Q: The site's most distinctive residue is a proline in the middle of a loop crowded with aspartates. It belongs to a transthyretin-like family-containing protein from Strongyloides, and the binder is a nanobody. Both chains are numbered sequentially from their first residue.
Target: MQSIGVRGILKCGNEPASNVHVKLIDEDRGPDSDDLLDSSYTDHDGKFQLSGHAYELTNIDVELHILHDCNNNGKTCQREWLIRIPEKYISQDREPKKFINLGTLNLEVELEQEDKECK
Starting nanobody: QVKLEESGGGSVQAGGSLRLSCAASGHTYRARSMGWFRQVPGKEREGVARIFTRRGDTWYADSVRDRFTISQDNAKNTVYLQMNSLKLEDTAIYYCTLRLSPSSSQKSSIEVWGQGTQVTVSS

Here is the predicted structure of the unmutated complex.
């Protein structure tokens, strides 16, 4: 049994980034499927907290996906941030021992290799 | 819709080489990786290799490690499988796959499959 907890605050410039879709994904590097561990939306203050668990014998490979429209100028495809969570924060129990705190992230920043997700 | 177009299969003598290609087109907006599975008739499909298109990370089954190489083009919509030092046991139908990311409505990833291409290794 492996578990992970992640929390943080999202901003777009000086404003909280509310209602931003955040997903916690267990990504498999091999032939097995990827799985959604948790999904939520940031609150009015831009806060989010996600946690999940998996029944895998090998270490899970956890990614936080942030899907947002900060400085997206009304484009139909959303900007997507992919953040890999270090293995040291994975607990060997059903419940995470502590949450990794990502602090405050300003989504105005343009990552050199950020993705897009279109609907 | 996502479309996968495979090419490069065929017959080769043991010890030889083949290069498979797979081009993805259509709505790939949830795709995170592409790869290859193979199937011998009467057996389950098995993973061969995968590349994570954004970062370029790769994975290989132990049976093909050091003999097969997966790569992608600059546009990251075509993947290649270079198969060297081929053995009789590599004979199979090879399927290109594209993995779609999980979502709230689909909590496990989905593999999109190509039509398959036959690889036959003879002595």
């Amino acid at each position: 049994m492996q578990s992970i907890g992640v929390r943080g605050i999202l901003k777009c410039g000086n404003e909280p980034a509310s209602n931003v879709h955040v997903k916690l994904i267990d990504e498999d590097r091999g032939p097995d499927s990827d799985d959604l561990l948790d999904s939520s939306y940031t609150d009015h203050d831009g806060k989010f907290q996600l946690s999940g668990h998996a029944y895998e014998l090998t270490n899970i490979d956890v990614e936080l996906h942030i899907l947002h429209d900060c400085n997206n100028n009304g484009k139909t495809c959303q900007r997507e941030w992919l953040i890999r969570i270090p293995e040291k924060y994975i607990s060997q129990d059903r419940e995470p021992k502590k949450f990794i705190n990502l602090g405050t992230l300003n989504l105005e920043v343009e990552l050199e290799q950020e993705d897009k997700e279109c609907k | 819709q996502v479309k996968l177009e495979e090419s490069g299969g065929g017959s080769v003598q043991a010890g030889g080489s083949l290069r498979l290609s797979c081009a993805a087109s259509g709505h790939t907006y949830r795709a995170r990786s592409m790869g290859w599975f193979r199937q011998v008739p009467g057996k389950e499909r098995e993973g061969v290799a995968r590349i994570f298109t954004r970062r370029g990370d790769t994975w290989y089954a132990d049976s093909v490690r050091d003999r097969f190489t997966i790569s992608q083009d600059n546009a990251k919509n075509t993947v290649y499988l270079q198969m060297n030092s081929l053995k009789l046991e590599d004979t199979a139908i090879y399927y290109c796959t594209l993995r779609l990311s999980p979502s709230s409505s689909q909590k496990s990833s989905i593999e999109v499959w190509g039509q398959g291409t036959q690889v036959t290794v003879s002595s």
How does the starting design hold this site?

A: The proline is the target's Pro31, and the nanobody's Trp59 and Phe37 pack against it. Arg99 pairs with the target's Asp34, while Asp57 pairs with its Arg29 and Arg84. Much of CDR3 runs along the target's residues 34 to 39. All of these structures, and every outcome below, are computer estimates based on predicted interfaces, not measurements.

Q: Take Lys107Leu with Ser108Ala, both in CDR3. Lys107 pairs backbone to backbone with the target's Leu36 and packs against it, and Ser108 hydrogen-bonds to Asp35. How would the pair change the binder's engagement with the target?

A: It is predicted to weaken engagement, so the template stays as it is. Leu107 keeps the backbone pairing but loses the packing, and Ala108 only grazes Asp35. Alanine cannot replace serine's side-chain hydrogen bond, which may be part of the cost.

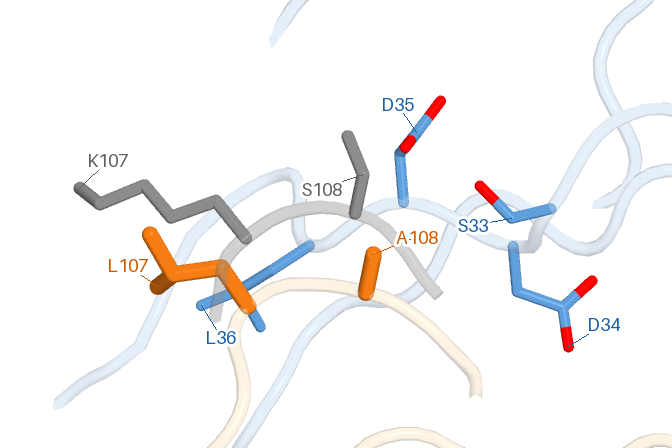
Lys107Leu and Ser108Ala near the target's Ser33, Asp34, Asp35 and Leu36, with the old side chains gray, the new ones orange and the target's residues blue. In every panel, a dashed line is a polar contact in that particular model; the description keeps to bonds found in a majority of the models.

Q: Ser104, also in CDR3, hydrogen-bonds to the target's Ser39. Would Ser104Asp strengthen how the binder grips the target?

A: Yes, the grip is predicted to be stronger, and Asp104 joins the template. It keeps the bond to Ser39 and adds one to His21. An acid is a plausible partner for a histidine, which can hydrogen-bond and sometimes carries positive charge.

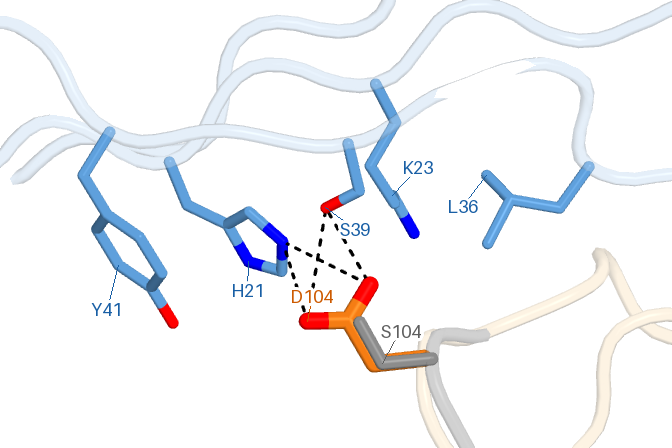
Ser104Asp beside the target's His21 and Ser39.

Q: Now Ser103Ala with Ser108Asn. In the template, Ser103 makes only slight contact with the target's Lys23 and Leu36, and Ser108 bonds to Asp35. Does this design disrupt the binder's association with the target?

A: Yes, association is predicted to be disrupted, and neither mutation is kept. Yet Ala103 sits much as serine did, and Asn108 still hydrogen-bonds to Asp35. The contacts do not explain the loss.

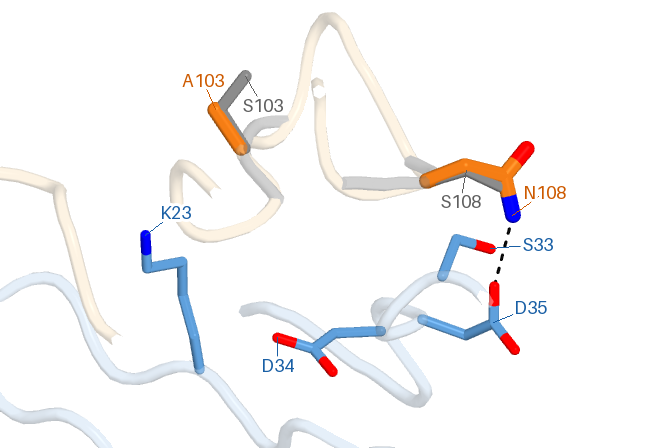
Ser103Ala and Ser108Asn near the target's Lys23, Asp34 and Asp35.

Q: The next design combines Phe52Gly in CDR2 with Ser103Thr and Ser109Gly in CDR3. Phe52 packs on the target's Arg29, and Ser103 has its slight contacts. Ser109 pairs with Asp34 through its backbone, while its side chain also bonds to that residue's backbone. Does the trio raise, lower or preserve binding?

A: Binding is predicted to be about the same, so the template does not change. Gly52 hardly reaches Arg29, Thr103 changes little, and Gly109 keeps only the backbone pairing. Arg99 loses its salt bridge with Asp34, while Arg55 gains one with the target's Asp61. Those losses and gains may offset each other.

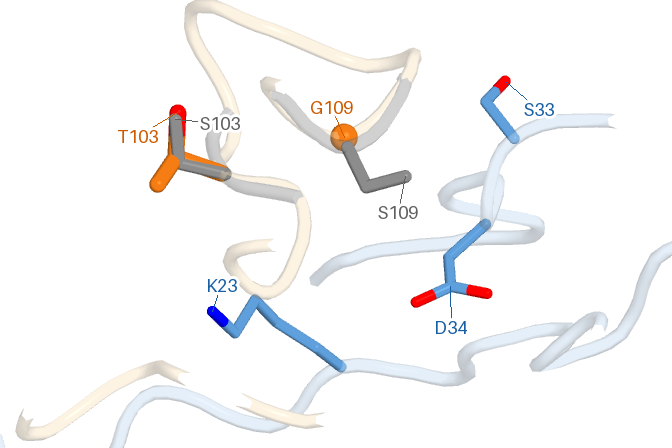
Ser109Gly and Ser103Thr near the target's Lys23, Ser33 and Asp34.

Q: What do Arg32Pro in CDR1, Trp59Phe in CDR2 and Asp104Glu in CDR3 do together to affinity for the target? Arg32 forms a salt bridge with the target's Glu80 and packs on Leu82. Trp59 covers Arg29, Gly30 and Pro31, and Asp104 bonds to His21 and Ser39.

A: They are predicted to reduce it, and the template keeps all three original residues. Pro32 makes no lasting contact, whereas Phe59 covers the same residues as tryptophan and Glu104 keeps both hydrogen bonds. The lost salt bridge is the clearest change, but with three mutations made together the cause stays open.

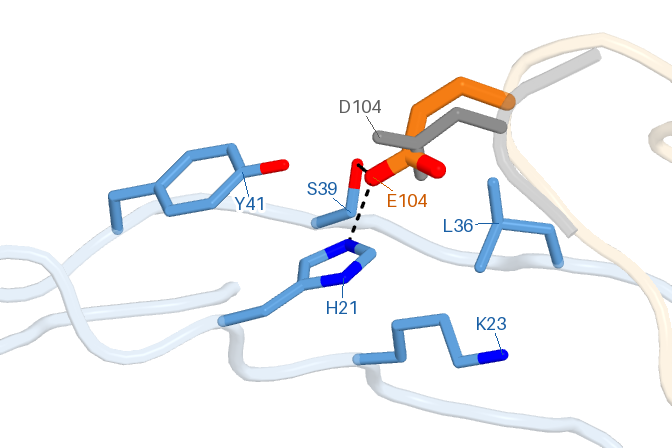
Asp104Glu beside the target's His21 and Ser39.

Q: How would Phe52His in CDR2 and Ser108Thr in CDR3 change engagement? In the template, Phe52 packs on the target's Arg29 and Ser108 bonds to Asp35.

A: Engagement is predicted to strengthen, and both mutations enter the template. His52 hydrogen-bonds to the target's Glu27, and Thr108 keeps the bond to Asp35. Arg55 gains a salt bridge with Asp61, although Asp57 loses one with Arg29. A polar ring probably suits an acid better than phenylalanine does, but the two mutations' shares cannot be separated.

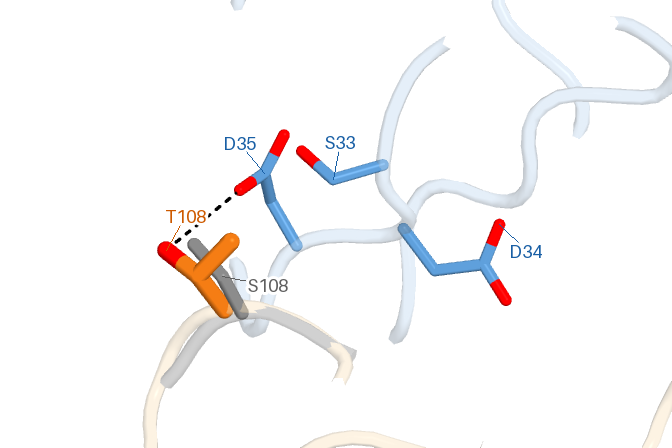
Ser108Thr near the target's Ser33, Asp34 and Asp35.

Q: Consider Arg30His in CDR1, Arg50Leu in CDR2 and Pro102Asp in CDR3. Arg30 packs on the target's Glu117, and Arg50 lightly touches Arg29 and Gly30. Pro102 packs among Ile25, Asp34, Asp35 and Leu36, and its backbone bonds to Lys23. Would this design strengthen the grip?

A: No, the grip is predicted to be far weaker, and nothing is carried forward. The whole binder shifts. His30 finds new contacts around the target's Gln78, Arg79, Glu80 and Asp115, and Leu50 packs on Gly30 and Pro31. Asp102 keeps only the backbone bond, and Arg99 loses its salt bridge with Asp34. Placing an acid near two aspartates probably brings repulsion, though the trio hides each mutation's share.

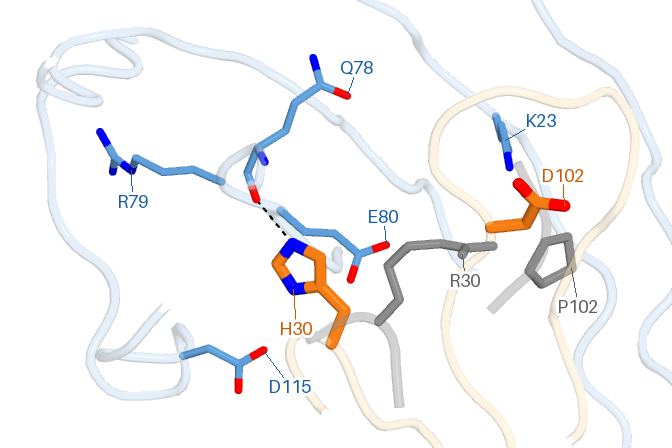
Pro102Asp and Arg30His near the target's Lys23, Gln78, Glu80 and Asp115, with the old binder laid onto the new pose.

Q: Does combining Arg54Lys in CDR2 with Arg99Gly and Ser103Leu in CDR3 disrupt association? Arg54 forms a salt bridge with the target's Glu63 and packs on Leu82. Arg99 pairs with Asp34 and bonds to the backbone of Asp28, Gly30 and Asp32. Ser103 touches Lys23 and Leu36 only slightly.

A: Yes, association is predicted to be severely disrupted, and the template stands. The model gives no placement firm enough to read new contacts from. Glycine has no side chain to replace Arg99's charge and hydrogen bonds, a likely contributor that this design does not isolate.

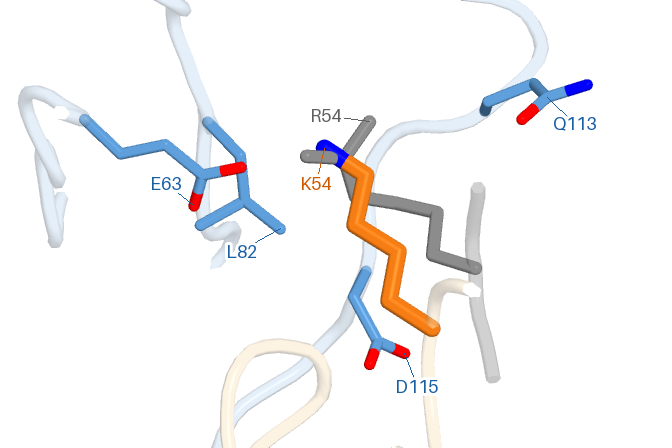
Arg54Lys near the target's Glu63, Leu82, Gln113 and Asp115.

Q: Ser109Gly now comes alone. In the template, Ser109 pairs backbone to backbone with the target's Asp34, and its side chain bonds to the same residue's backbone and packs on it. Does the mutation raise, lower or preserve binding?

A: It is predicted to lower binding, so Ser109 stays. Gly109 keeps the backbone pairing but loses the side-chain contacts, and Arg54 loses its salt bridge with Glu63. The missing side chain is a reasonable explanation. In the earlier trio, gains elsewhere may have masked the same loss.

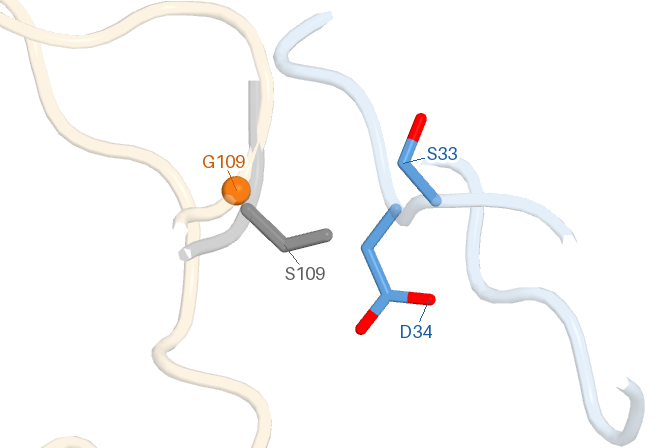
Ser109Gly beside the target's Ser33 and Asp34.

Q: What does Arg54Tyr in CDR2 with Asp104Ser in CDR3 do to affinity? Arg54 holds the target's Glu63 and packs on Leu82, and Asp104 bonds to His21 and Ser39.

A: Affinity is predicted to fall, and both template residues remain. Tyr54 packs on Leu82 and Asp115 and hydrogen-bonds to Asp115, but being neutral it cannot form a salt bridge with Glu63. Ser104 keeps only the bond to His21. Either loss could contribute.

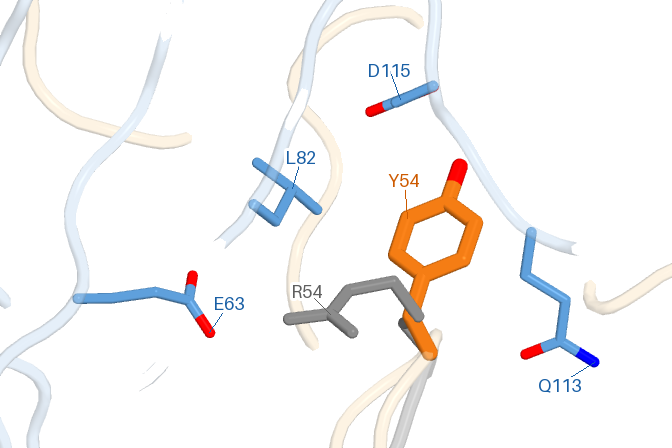
Arg54Tyr near the target's Glu63, Leu82 and Asp115.

Q: How would Tyr29Phe in CDR1, His52Phe in CDR2 and Asp104Ser in CDR3 change engagement? Tyr29 packs on the target's Cys118, His52 bonds to Glu27, and Asp104 bonds to His21 and Ser39.

A: Engagement is predicted to weaken greatly, and the template is unchanged. Phe29 makes only light contact with Glu117 and Cys118, Phe52 returns to packing on Arg29, and Ser104 bonds to Ser39 alone. Arg55 also loses its salt bridge with Asp61. The design gives up several polar contacts at once, which plausibly adds up, though no single mutation can be blamed.

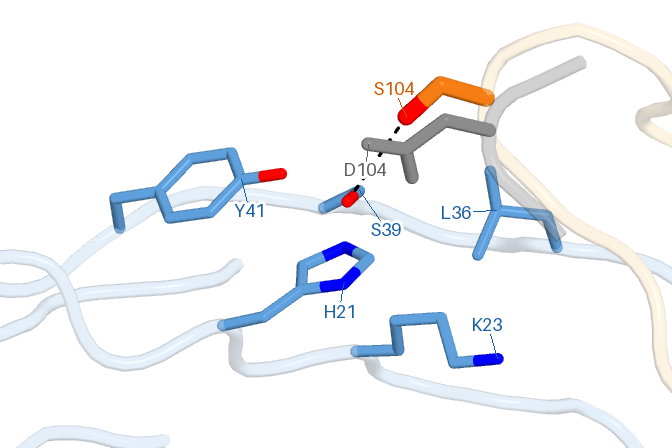
Asp104Ser beside the target's His21 and Ser39.

Q: Would Tyr29Phe, Asp57His in CDR2 and Lys107Arg in CDR3 strengthen the grip? Tyr29 packs on the target's Cys118, Asp57 sits lightly against Arg29 and Arg84, and Lys107 pairs with and packs on Leu36.

A: No, the grip is predicted to weaken, and none of the three is adopted. Phe29 and Arg107 keep the contacts of the residues they replace, and His57 packs on Arg29. Arg54 switches its salt bridge from Glu63 to Asp115. Losing Asp57's negative charge beside two arginines is a likely cost, but not an isolated one.

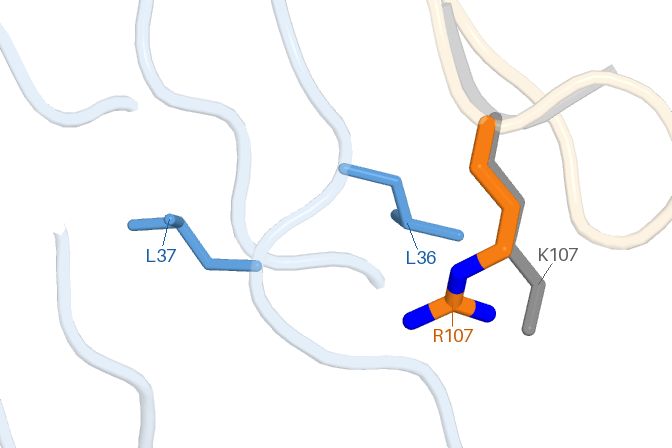
Lys107Arg near the target's Leu36 and Leu37.

Q: Does the trio of Arg54Phe and Arg55Asn in CDR2 with Pro102Phe in CDR3 disrupt association? Arg54 pairs with the target's Glu63 and packs on Leu82. Arg55 pairs with Glu27, Asp61 and Glu63 but lies close to the like-charged Arg84. Pro102 packs among Ile25, Asp34, Asp35 and Leu36.

A: Yes, a large disruption is predicted, and the template holds. No reliable pose emerges, so the new contacts are unknown. Two positive charges leave an acidic area while a bulkier ring replaces the proline. Either change could hurt.

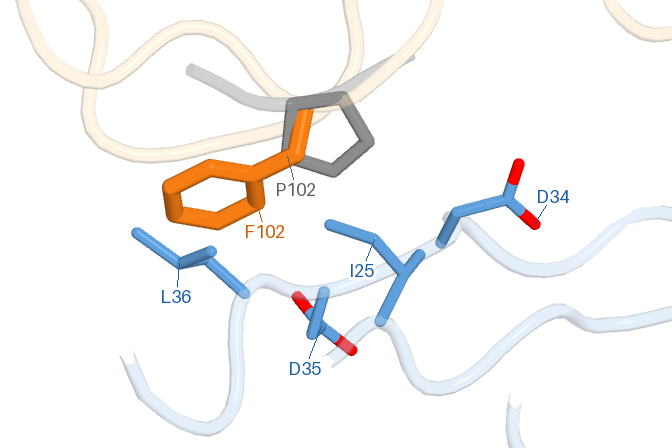
Pro102Phe near the target's Ile25, Asp34, Asp35 and Leu36, with the variant laid onto the earlier design's pose.

Q: Asp104Leu is a single mutation, replacing the acid that bonds to the target's His21 and Ser39. Does it raise, lower or preserve binding?

A: It is predicted to lower binding sharply, and Asp104 stays. Leu104 only brushes His21, Leu36 and Ser39. Arg32 turns from Glu80 to Glu27 and Glu63, and Arg54 loses Glu63. A leucine side chain cannot hydrogen-bond, which probably explains much of the loss.

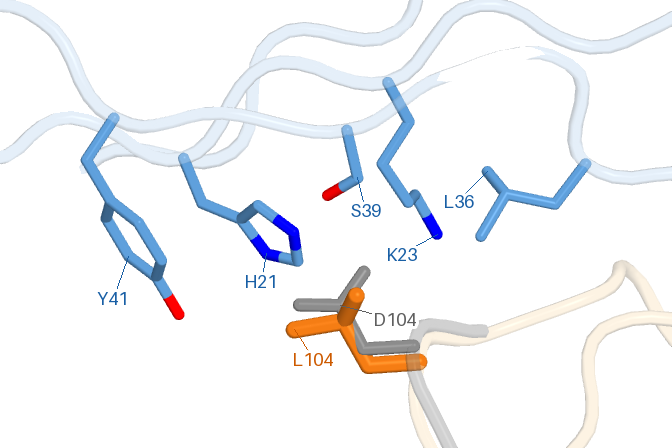
Asp104Leu beside the target's His21, Leu36 and Ser39.

Q: What do Ser101Arg and Ser103Gly, both in CDR3, do to affinity? Ser101 barely meets the target's His65, and Ser103 barely meets Lys23 and Leu36.

A: They are predicted to reduce it greatly, so both serines remain. Arg101 forms salt bridges with Glu80 and Asp115, while Gly103 has slight contact with Leu36. Arg32 leaves Glu80 for Glu27 and Glu63, and Arg54 loses Glu63. The new arginine may compete with its neighbors for the same acids, so extra salt bridges need not mean a better interface.

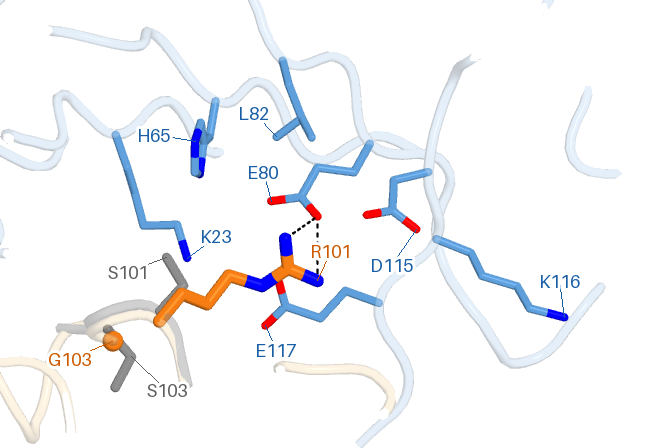
Ser101Arg and Ser103Gly near the target's Lys23, Glu80 and Asp115.

Q: How would Pro102Arg with Ser103Asn change engagement? Pro102 packs among the target's Ile25, Asp34, Asp35 and Leu36, with its backbone bonded to Lys23, and Ser103 makes slight contact nearby.

A: Engagement is predicted to weaken greatly, and the template keeps both residues. The binder's position cannot be modelled with confidence, so no new contacts can be described. A long, charged side chain is probably a poor substitute for a compact proline, though Ser103Asn may contribute.

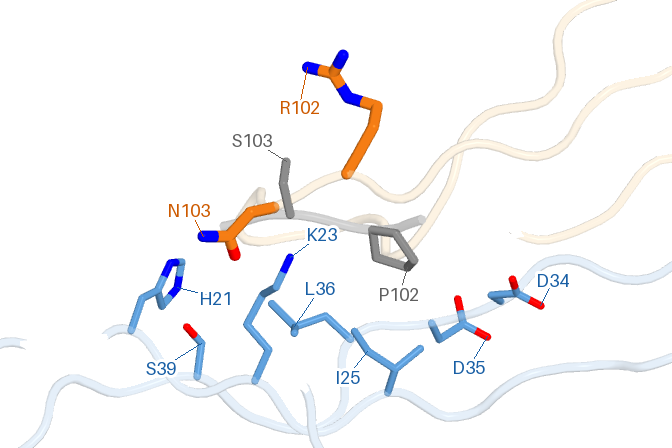
Pro102Arg and Ser103Asn near the target's Lys23, Ile25, Asp34 and Leu36, with the variant laid onto the earlier design's pose.

Q: Would Arg50Lys in CDR2 with Pro102Ser and Ser103Glu in CDR3 strengthen the grip? Arg50 lightly touches the target's Arg29 and Gly30. Pro102 has its packing and its backbone bond to Lys23, and Ser103 has its slight contacts.

A: No, the grip is predicted to be much weaker, and the template is kept. The binder moves. Lys50 bonds to the backbone of Asp28 and Gly30, and Glu103 bonds to the backbone of Gln78. Ser102 retains the backbone bond but not the packing, and Arg32 and Arg54 lose their salt bridges. Serine's smaller, polar side chain may fill the proline's place poorly, but the design does not isolate it.

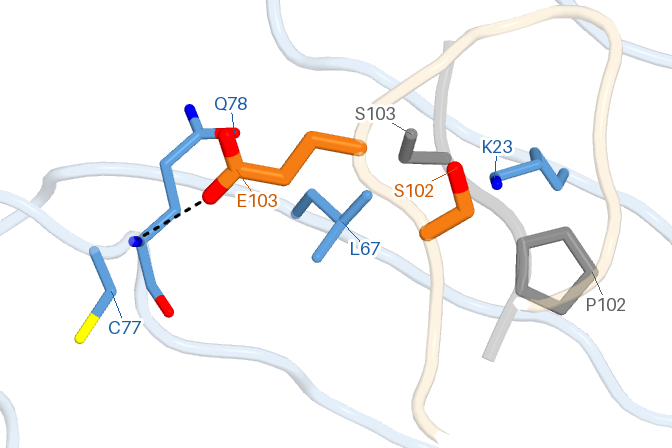
Pro102Ser and Ser103Glu near the target's Lys23, Cys77 and Gln78, with the old binder laid onto the new pose.

Q: Does combining Thr28Ile and Arg32Ser in CDR1 with Arg55Ile in CDR2 disrupt association? Thr28 has no lasting contact. Arg32 pairs with the target's Glu80, and Arg55 pairs with Glu27, Asp61 and Glu63 while crowding Arg84.

A: No, association is predicted to be promoted, and all three mutations join the template. Ile28 still touches nothing steadily, Ser32 grazes Asp34, and Ile55 packs on Arg84. Tyr29 adds packing on Glu117 and Lys119. Arg54 loses Glu63. Removing the like charge beside Arg84 may help, but the trio does not show which mutation matters.

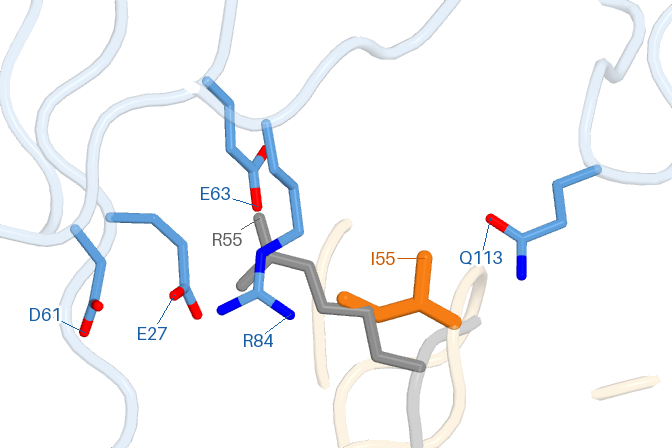
Arg55Ile near the target's Glu27, Asp61, Glu63 and Arg84.

Q: Which design finishes best, and how does it compare with the start?

A: The last template does, and it is predicted to be far better than the starting design. It carries Thr28Ile, Arg32Ser, Phe52His, Arg55Ile, Ser104Asp and Ser108Thr.
Final nanobody: QVKLEESGGGSVQAGGSLRLSCAASGHIYRASSMGWFRQVPGKEREGVARIHTRIGDTWYADSVRDRFTISQDNAKNTVYLQMNSLKLEDTAIYYCTLRLSPSDSQKTSIEVWGQGTQVTVSS

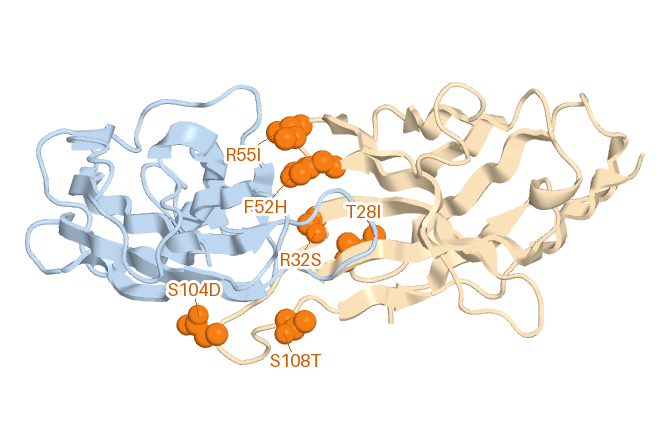
The whole final complex, with the target pale blue, the binder pale orange and the side chains that differ from the start shown as orange spheres.

Q: What does this target want from a binder?

A: The clearest predictions concern CDR3. Position 104 favors aspartate, which reaches the target's His21 and Ser39. Serine gives a weaker design there and leucine a far weaker one, while glutamate is tested only in company. Position 109 favors serine over glycine beside Asp34.

Other lessons are less certain because the mutations came together. Position 102 seems to want proline: aspartate, phenylalanine, arginine and serine all appear in far weaker designs. Position 108 suits a small side chain that can hydrogen-bond to Asp35, with threonine in the best design. Arginine at 99 matches Asp34 and the loop backbone, and arginine at 54 matches the acids around Leu82. Replacing either accompanies a loss every time.

In CDR2, histidine at 52 can reach the target's acids, aspartate at 57 suits Arg29 and Arg84, and a broad aromatic at 59 covers Gly30 and Pro31. The predictions advise against placing acid near Asp34 and Asp35, or greasy side chains where His21 and Ser39 need a polar partner. They also caution against adding arginines merely because the site is acidic: the best design has two fewer than its predecessor.